Interviewer: The target is a Phytophthora integrase zinc-binding domain-containing protein: MDLRDEIVSAYADDAVYTGIVAYLRAPSDEILGALSRNTRNQIDRYHLDGDLLCYNIDKFDAPRVVVPNDDDLRARIIHEFHDSPMGAHLGREKTFAAVSRDFFWPHMYKWVRKWVRTCDTCQ

The starting antibody Fv, with heavy (HC) and light (LC) chains each numbered sequentially, is: VH: EVQLVESGAEVKKPGSSVKVSCKASGGTFSSYSISWVRQAPGQGLEWMGRILPVLRLARYAQKFQGRVTITADESTSTAYMELSSLRSEDTAVYYCARPLSALEPYALAYWGQGTTVTVSS VL: QSALTQPASVSGSLGQSVTISCTGTSSDFGNLEQVSWYQQHPGKAPNLMIYDTNRFSGVSNRFSGSKSGNTASLTISGLQAEDEADYYCSSELSRYSLVFGGGTKLTVL

Predicted complex (target, then binder):
Amino acid sequence: MDLRDEIVSAYADDAVYTGIVAYLRAPSDEILGALSRNTRNQIDRYHLDGDLLCYNIDKFDAPRVVVPNDDDLRARIIHEFHDSPMGAHLGREKTFAAVSRDFFWPHMYKWVRKWVRTCDTCQ
Amino acid sequence: EVQLVESGAEVKKPGSSVKVSCKASGGTFSSYSISWVRQAPGQGLEWMGRILPVLRLARYAQKFQGRVTITADESTSTAYMELSSLRSEDTAVYYCARPLSALEPYALAYWGQGTTVTVSS
Amino acid sequence: QSALTQPASVSGSLGQSVTISCTGTSSDFGNLEQVSWYQQHPGKAPNLMIYDTNRFSGVSNRFSGSKSGNTASLTISGLQAEDEADYYCSSELSRYSLVFGGGTKLTVL
Repeated sequence: MDLRDEIVSAYADDAVYTGIVAYLRAPSDEILGALSRNTRNQIDRYHLDGDLLCYNIDKFDAPRVVVPNDDDLRARIIHEFHDSPMGAHLGREKTFAAVSRDFFWPHMYKWVRKWVRTCDTCQ
Repeated sequence: EVQLVESGAEVKKPGSSVKVSCKASGGTFSSYSISWVRQAPGQGLEWMGRILPVLRLARYAQKFQGRVTITADESTSTAYMELSSLRSEDTAVYYCARPLSALEPYALAYWGQGTTVTVSS
Repeated sequence: QSALTQPASVSGSLGQSVTISCTGTSSDFGNLEQVSWYQQHPGKAPNLMIYDTNRFSGVSNRFSGSKSGNTASLTISGLQAEDEADYYCSSELSRYSLVFGGGTKLTVL
């Protein structure tokens, strides 16, 4: 299963994003009211690109793909963008910059920092 | 070294479609966006859109929204651009290009040789 | 109607220096923070020369980029005949959209 399909499959098991996806597929006041207040306050930032959940930081930025709360999936994404084309591993700040161009999840900087800190090759 | 090789020249009639391929070699394909840029005779460069192959996620310039489809096949390291409802003003050289790195997406370091598409009746 | 404005042409004699400007024309565009410069000879694909203010690998130190506010500049010193080409600037309109300037034809006299 490729990365897109794994991300899409993982939304169903995420407590927050399963509700957002359900709302976007069938908008109703009942589904909206069942979302948390924080989610309702940000609901206009989300949309679907086919089955892929996307998030806009603001209306002028390109949408970013939401990655559900799945440790292995988030680690794979960080790893994919950590490697330089020239074979040098990026530091924490550059890895975050690369991942954040296309992806979004809560506290992403902390996740990248933790991953880079424990990267064996980077030691 | 990264290389991008495009498909051959095309002659098309108005109202038809064209699909240009761009095969990448010499580097990682999946995590780098592939942009498509065209240049009409005697004119400047015009960005059409891009795709991130690992997500099959394409974005398009507003001018081309609805007429252009950009796709990628990771197994062959090939990106494709399809432009539909061709008009004579779509006569141009079509380039694919890849950025220097994910950190410098504005810096298109690697270019295909260009594919000439001629739209005439 | 590009958001980036370049002069249509510039000229200079062998051994002289020329500067090509690239100016953002929209308040929504912001400051020109990450501009790239391309050289294009007739019938060839564009070649990346400068990204931000850095030279791309293999580019002569006769080429330099600078920026101030809403204007980026490409300076070519010690002009040579092979520098005769079209030059384009580009920048991001958003994180994933690019725009090119209209291009500048450099003539070496």

Designer: None of these binders has been made or tested; structures and binding effects alike are predictions.

Interviewer: The first mutant is HC L103→S/P105→Q. The leucine lies against target L90, K94, A97 and A98, the proline against target R101. Would it bind less well than the start?

Designer: No, it is predicted to bind better and becomes the baseline. Serine hydrogen-bonds to target D83, while glutamine stays against R101. The new bond may help, though neither substitution is isolated.

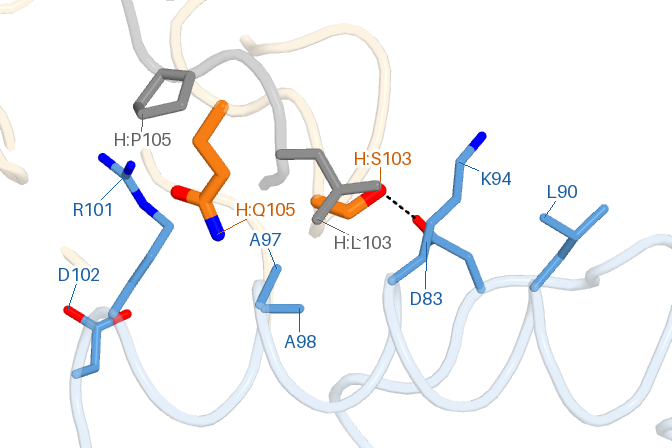
HC L103→S/P105→Q near target D83, K94 and R101, with old side chains gray, new ones orange and target residues blue. The close-ups each come from a single predicted structure, whose polar contacts are dashed; the text follows the consensus of the predictions, so the two can differ.

Interviewer: HC V54 touches target L3 and F81. Would V54→M disrupt binding?

Designer: No, predicted binding improves, and the substitution stays. Methionine keeps both contacts and reaches target E80, so its flexible length probably fills this largely hydrophobic patch better.

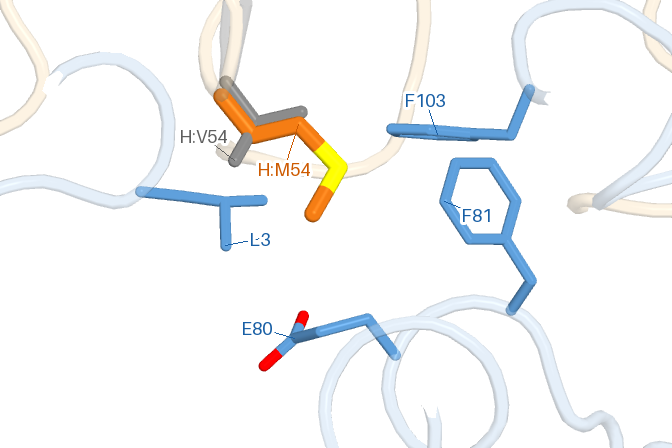
HC V54→M beside target L3, E80 and F81.

Interviewer: HC S31 touches target E80, while HC R59 bonds to target D102 and the P63 backbone. Is HC S31→Y/R59→M stronger or weaker than the baseline?

Designer: Far weaker in the prediction. The pose shifts, and both HC 59 and HC R50 lose their salt bridges to target D102. Lost charge pairing, tyrosine's bulk or both could be responsible.

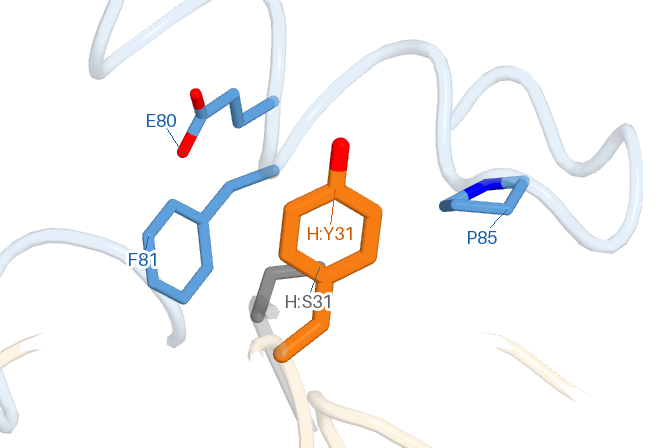
HC S31→Y beside target E80, F81 and P85.

Interviewer: HC T28 grazes target E80, which HC S31 also contacts. How does HC T28→S/S31→Y affect recognition?

Designer: Modelled recognition suffers greatly. HC S28 has no steady contact, and HC M54 loses target E80. Tyrosine appears in both of these weaker mutants, suggesting crowding without proving it.

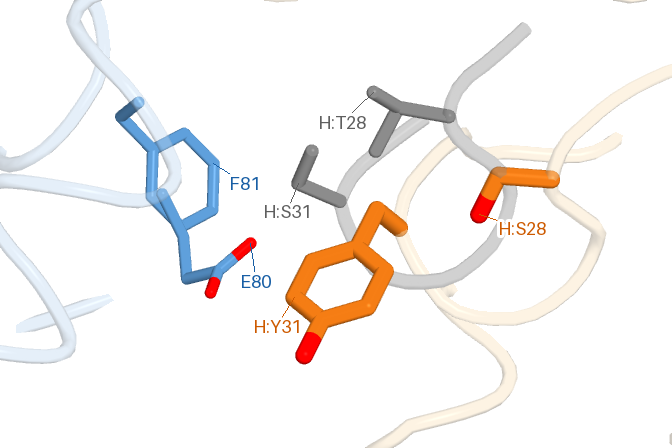
HC T28→S/S31→Y near target E80 and F81.

Interviewer: HC T28 skims target E80, HC R56 pairs with target D2 and D5, and LC R95 brushes the target's D61 loop. Weaker or stronger: HC T28→K/HC R56→Y/LC R95→A?

Designer: Much weaker, as computed. Lysine bonds to the target's E80 backbone, but the pose shifts and the salt bridges to D2 and D5 vanish. Leaving those acids unpaired is plausibly costly.

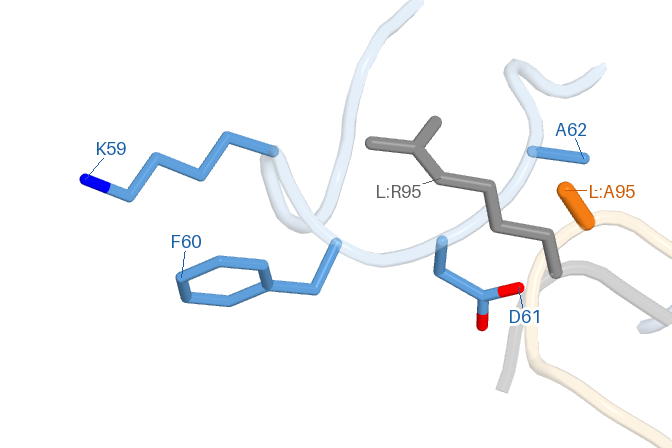
LC R95→A near target F60, D61 and A62.

Interviewer: HC E104 pairs with target K94 but sits near acidic D83. HC Q105 touches target R101, and LC Y96 contacts target A62, R64 and R101. True or false: HC E104→N/HC Q105→P/LC Y96→T binds less well than the baseline?

Designer: False; it is expected to bind better, and all three carry forward. Asparagine grazes target R101, proline rests against it, and threonine meets target D61 and A62. Relieving repulsion near target D83 might contribute, but the effects are not separated.

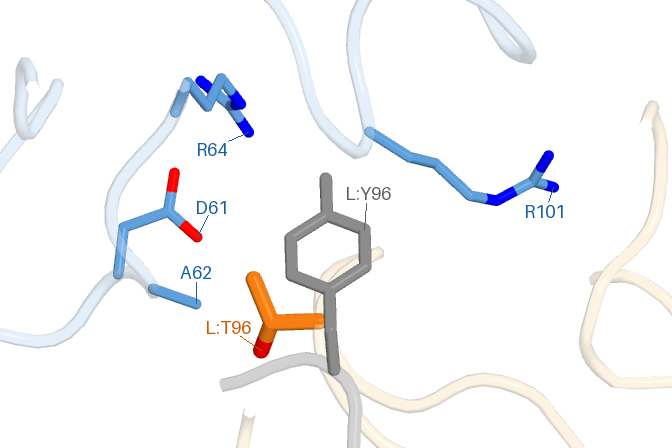
LC Y96→T beside target D61, A62, R64 and R101.

Interviewer: HC M54 now touches target L3 and F81 and bonds to the R4 backbone. Would M54→Y bind less well?

Designer: Yes, far less well by prediction. Tyrosine keeps the backbone bond but trades target F81 for E80. A rigid ring probably cannot settle where methionine does.

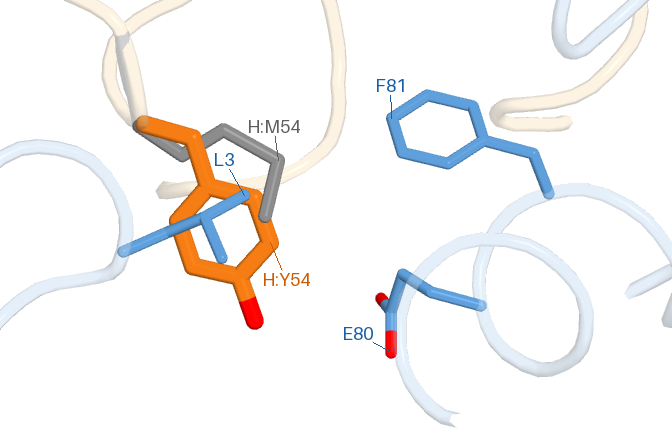
HC M54→Y beside target L3, E80 and F81.

Interviewer: HC L55 nestles against target V65 and F103. Would L55→Y disrupt binding?

Designer: Yes, severely in the model. Tyrosine reaches target L3 and I7 but leaves V65, and HC M54 loses target F81 and its R4 bond. The larger ring seems to displace its neighbour.

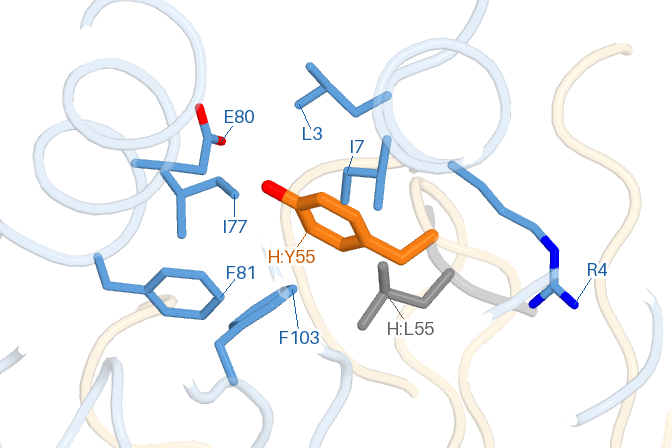
HC L55→Y among target L3, R4, I7 and F103.

Interviewer: HC L52 rests against target D102. Is L52→H a stronger or weaker binder?

Designer: Much weaker, the prediction says. Histidine contacts target F81 instead, while HC M54 loses that contact. A polar ring may fit this spot poorly.

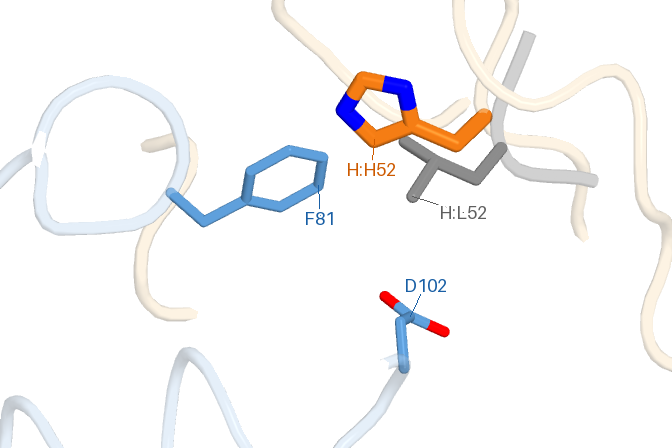
HC L52→H near target F81 and D102.

Interviewer: What does HC L52→Y, replacing that same leucine beside target D102, do to recognition?

Designer: Predicted recognition falls sharply. Tyrosine meets target F81 and F103, and HC M54 again loses F81. Both rings apparently compete with the methionine for space.

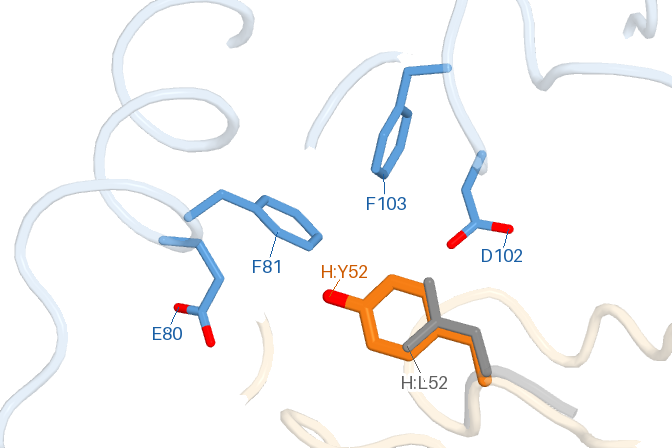
HC L52→Y near target F81, D102 and F103.

Interviewer: HC S31 hydrogen-bonds to target E80. Weaker or stronger with S31→V?

Designer: Weaker, as modelled. Valine still touches target E80 but has no hydroxyl to offer it, which likely explains the loss.

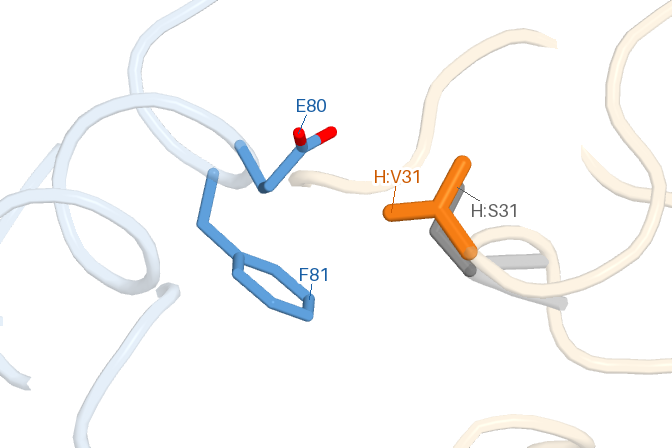
HC S31→V beside target E80 and F81.

Interviewer: HC M54 contacts target L3, R4 and F81, and HC S103 hydrogen-bonds with target D83 and R101. True or false: HC M54→I/S103→D falls short of the baseline?

Designer: True, by a wide predicted margin. Aspartate gains a salt bridge to target K94, but the serine's bonds go, and isoleucine loses target F81 and R4. The new charge pair apparently cannot compensate.

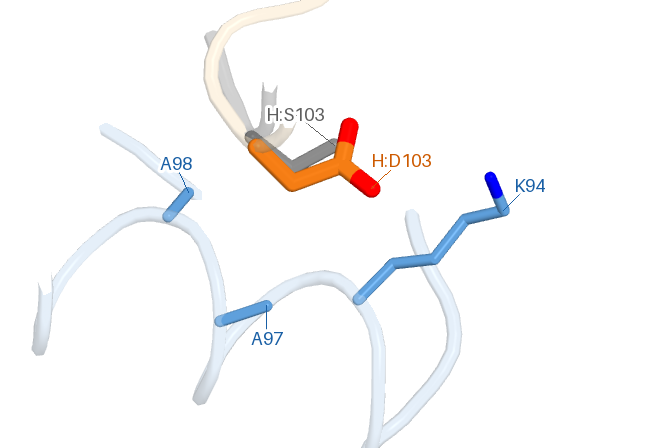
HC S103→D near target K94, A97 and A98, with the old binder laid onto the new pose.

Interviewer: HC L52 touches target D102, HC L100 touches target P85, and LC R95 sits near like-charged target R64. Would HC L52→I/HC L100→M/LC R95→Q bind less well?

Designer: Yes, it is computed to bind less well. Both HC contacts persist, and glutamine hydrogen-bonds to target R64, so the contacts do not explain the decline.

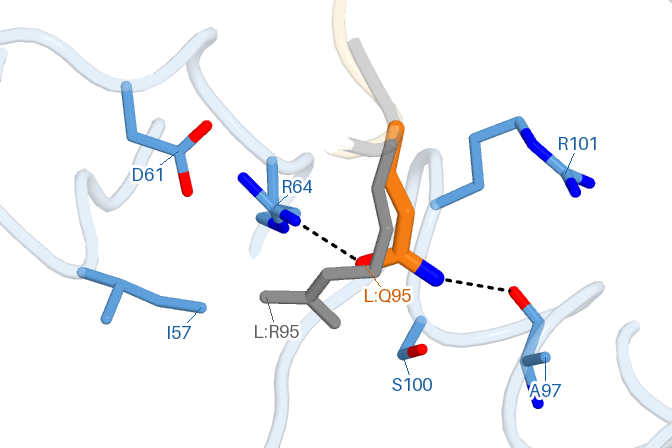
LC R95→Q near target D61, R64 and R101.

Interviewer: HC L55 meets target V65 and F103, and HC S101 meets target P85. Would HC L55→Y/S101→I disrupt binding?

Designer: Yes, predicted binding drops steeply. Isoleucine adds target S84, but HC M54 loses target R4 and F81. That mirrors HC L55→Y alone, so the tyrosine is probably enough to cause the drop.

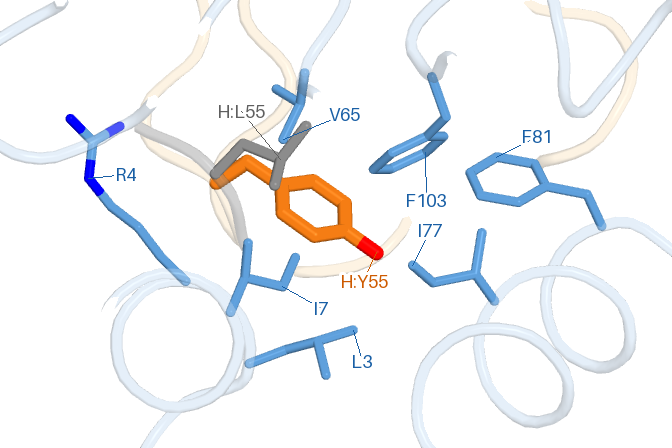
HC L55→Y among target L3, I7, V65 and F103.

Interviewer: HC R50 and R59 both form salt bridges with target D102, and HC L100 lies against target P85. Is HC R50→I/R59→Y/L100→Y stronger or weaker?

Designer: Far weaker in the model. Isoleucine has no steady contact, and the tyrosines only brush the target. Losing both positive partners of target D102 is a likely cause.

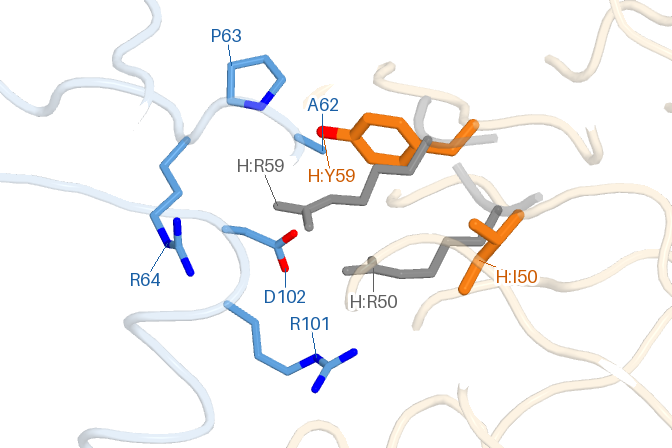
HC R50→I/R59→Y near target A62, P63 and D102.

Interviewer: HC N104 grazes target R101, framework LC Y51 touches target P85, and LC R95 lies near target R64. How does HC N104→E/LC Y51→N/LC R95→K affect recognition?

Designer: Predicted recognition is essentially the same, and the baseline stays. Glutamate and asparagine make no steady contact, and lysine skims target S100 and R101. These positions seem peripheral, unless opposing effects cancel. That also casts doubt on repulsion at HC 104 as the reason for the earlier gain.

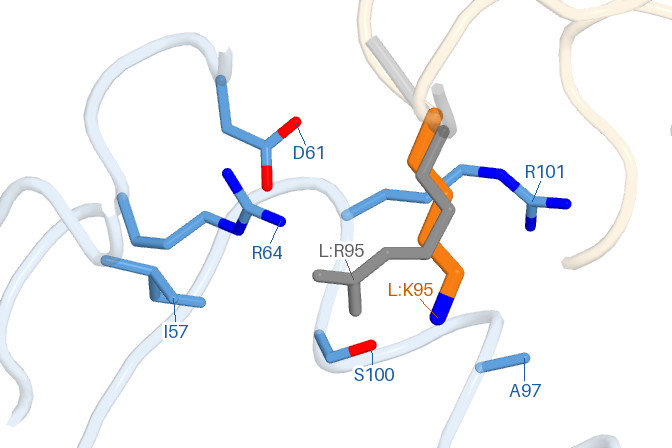
LC R95→K near target R64, S100 and R101.

Interviewer: HC R50 and R59 hold target D102, while HC N104 brushes target R101. Weaker or stronger: HC R50→H/R59→K/N104→G?

Designer: Much weaker, by prediction. Lysine keeps a salt bridge to target D102, but histidine makes no steady contact, and HC S103 loses target D83. One positive charge may be insufficient, or glycine may loosen CDR-H3.

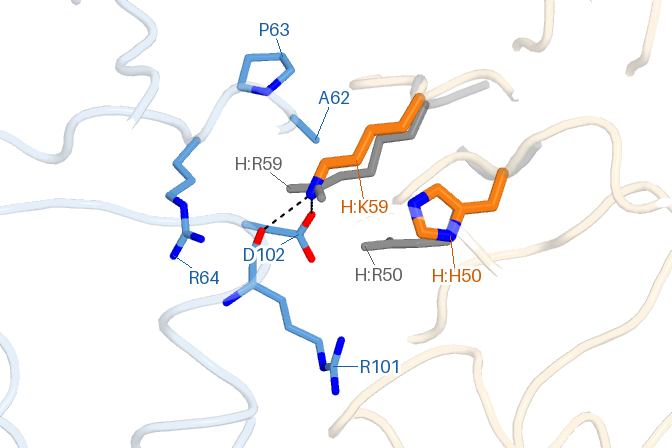
HC R50→H/R59→K near target A62, R101 and D102.

Interviewer: Which design comes out best overall?

Designer: The one carrying HC V54→M/L103→S/E104→N and LC Y96→T, with HC 105 back at proline. It is predicted to bind far better than the start, with moderate confidence in the interface: VH: EVQLVESGAEVKKPGSSVKVSCKASGGTFSSYSISWVRQAPGQGLEWMGRILPMLRLARYAQKFQGRVTITADESTSTAYMELSSLRSEDTAVYYCARPLSASNPYALAYWGQGTTVTVSS VL: QSALTQPASVSGSLGQSVTISCTGTSSDFGNLEQVSWYQQHPGKAPNLMIYDTNRFSGVSNRFSGSKSGNTASLTISGLQAEDEADYYCSSELSRTSLVFGGGTKLTVL

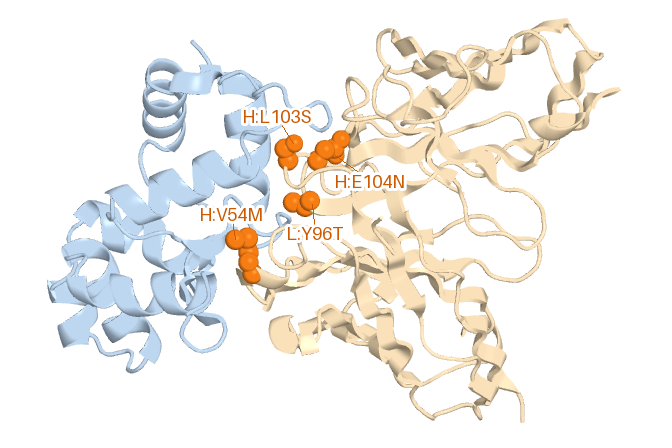
The final complex, with the target pale blue, the binder pale orange and side chains that differ from the start as orange spheres.

Interviewer: What does this target want from a binder?

Designer: The predictions favor a CDR-H2 that combines positive charges with aliphatic side chains. Arginines at HC 50 and 59 pair with target D102, and HC R56 with target D2 and D5, although the evidence for these comes from combined substitutions. Leucines suit HC 52 and 55, and flexible methionine suits HC 54, around the hydrophobic patch of target L3, V65, F81 and F103.

They also favor small hydrogen-bonding residues: serine at HC 31 for target E80 and, less certainly, at HC 103 for target D83. HC 104, LC 51 and LC 95 look more tolerant. They argue against removing the CDR-H2 arginines and, most clearly, against rings at HC 52, 54 or 55, which gain new contacts at the expense of the existing fit.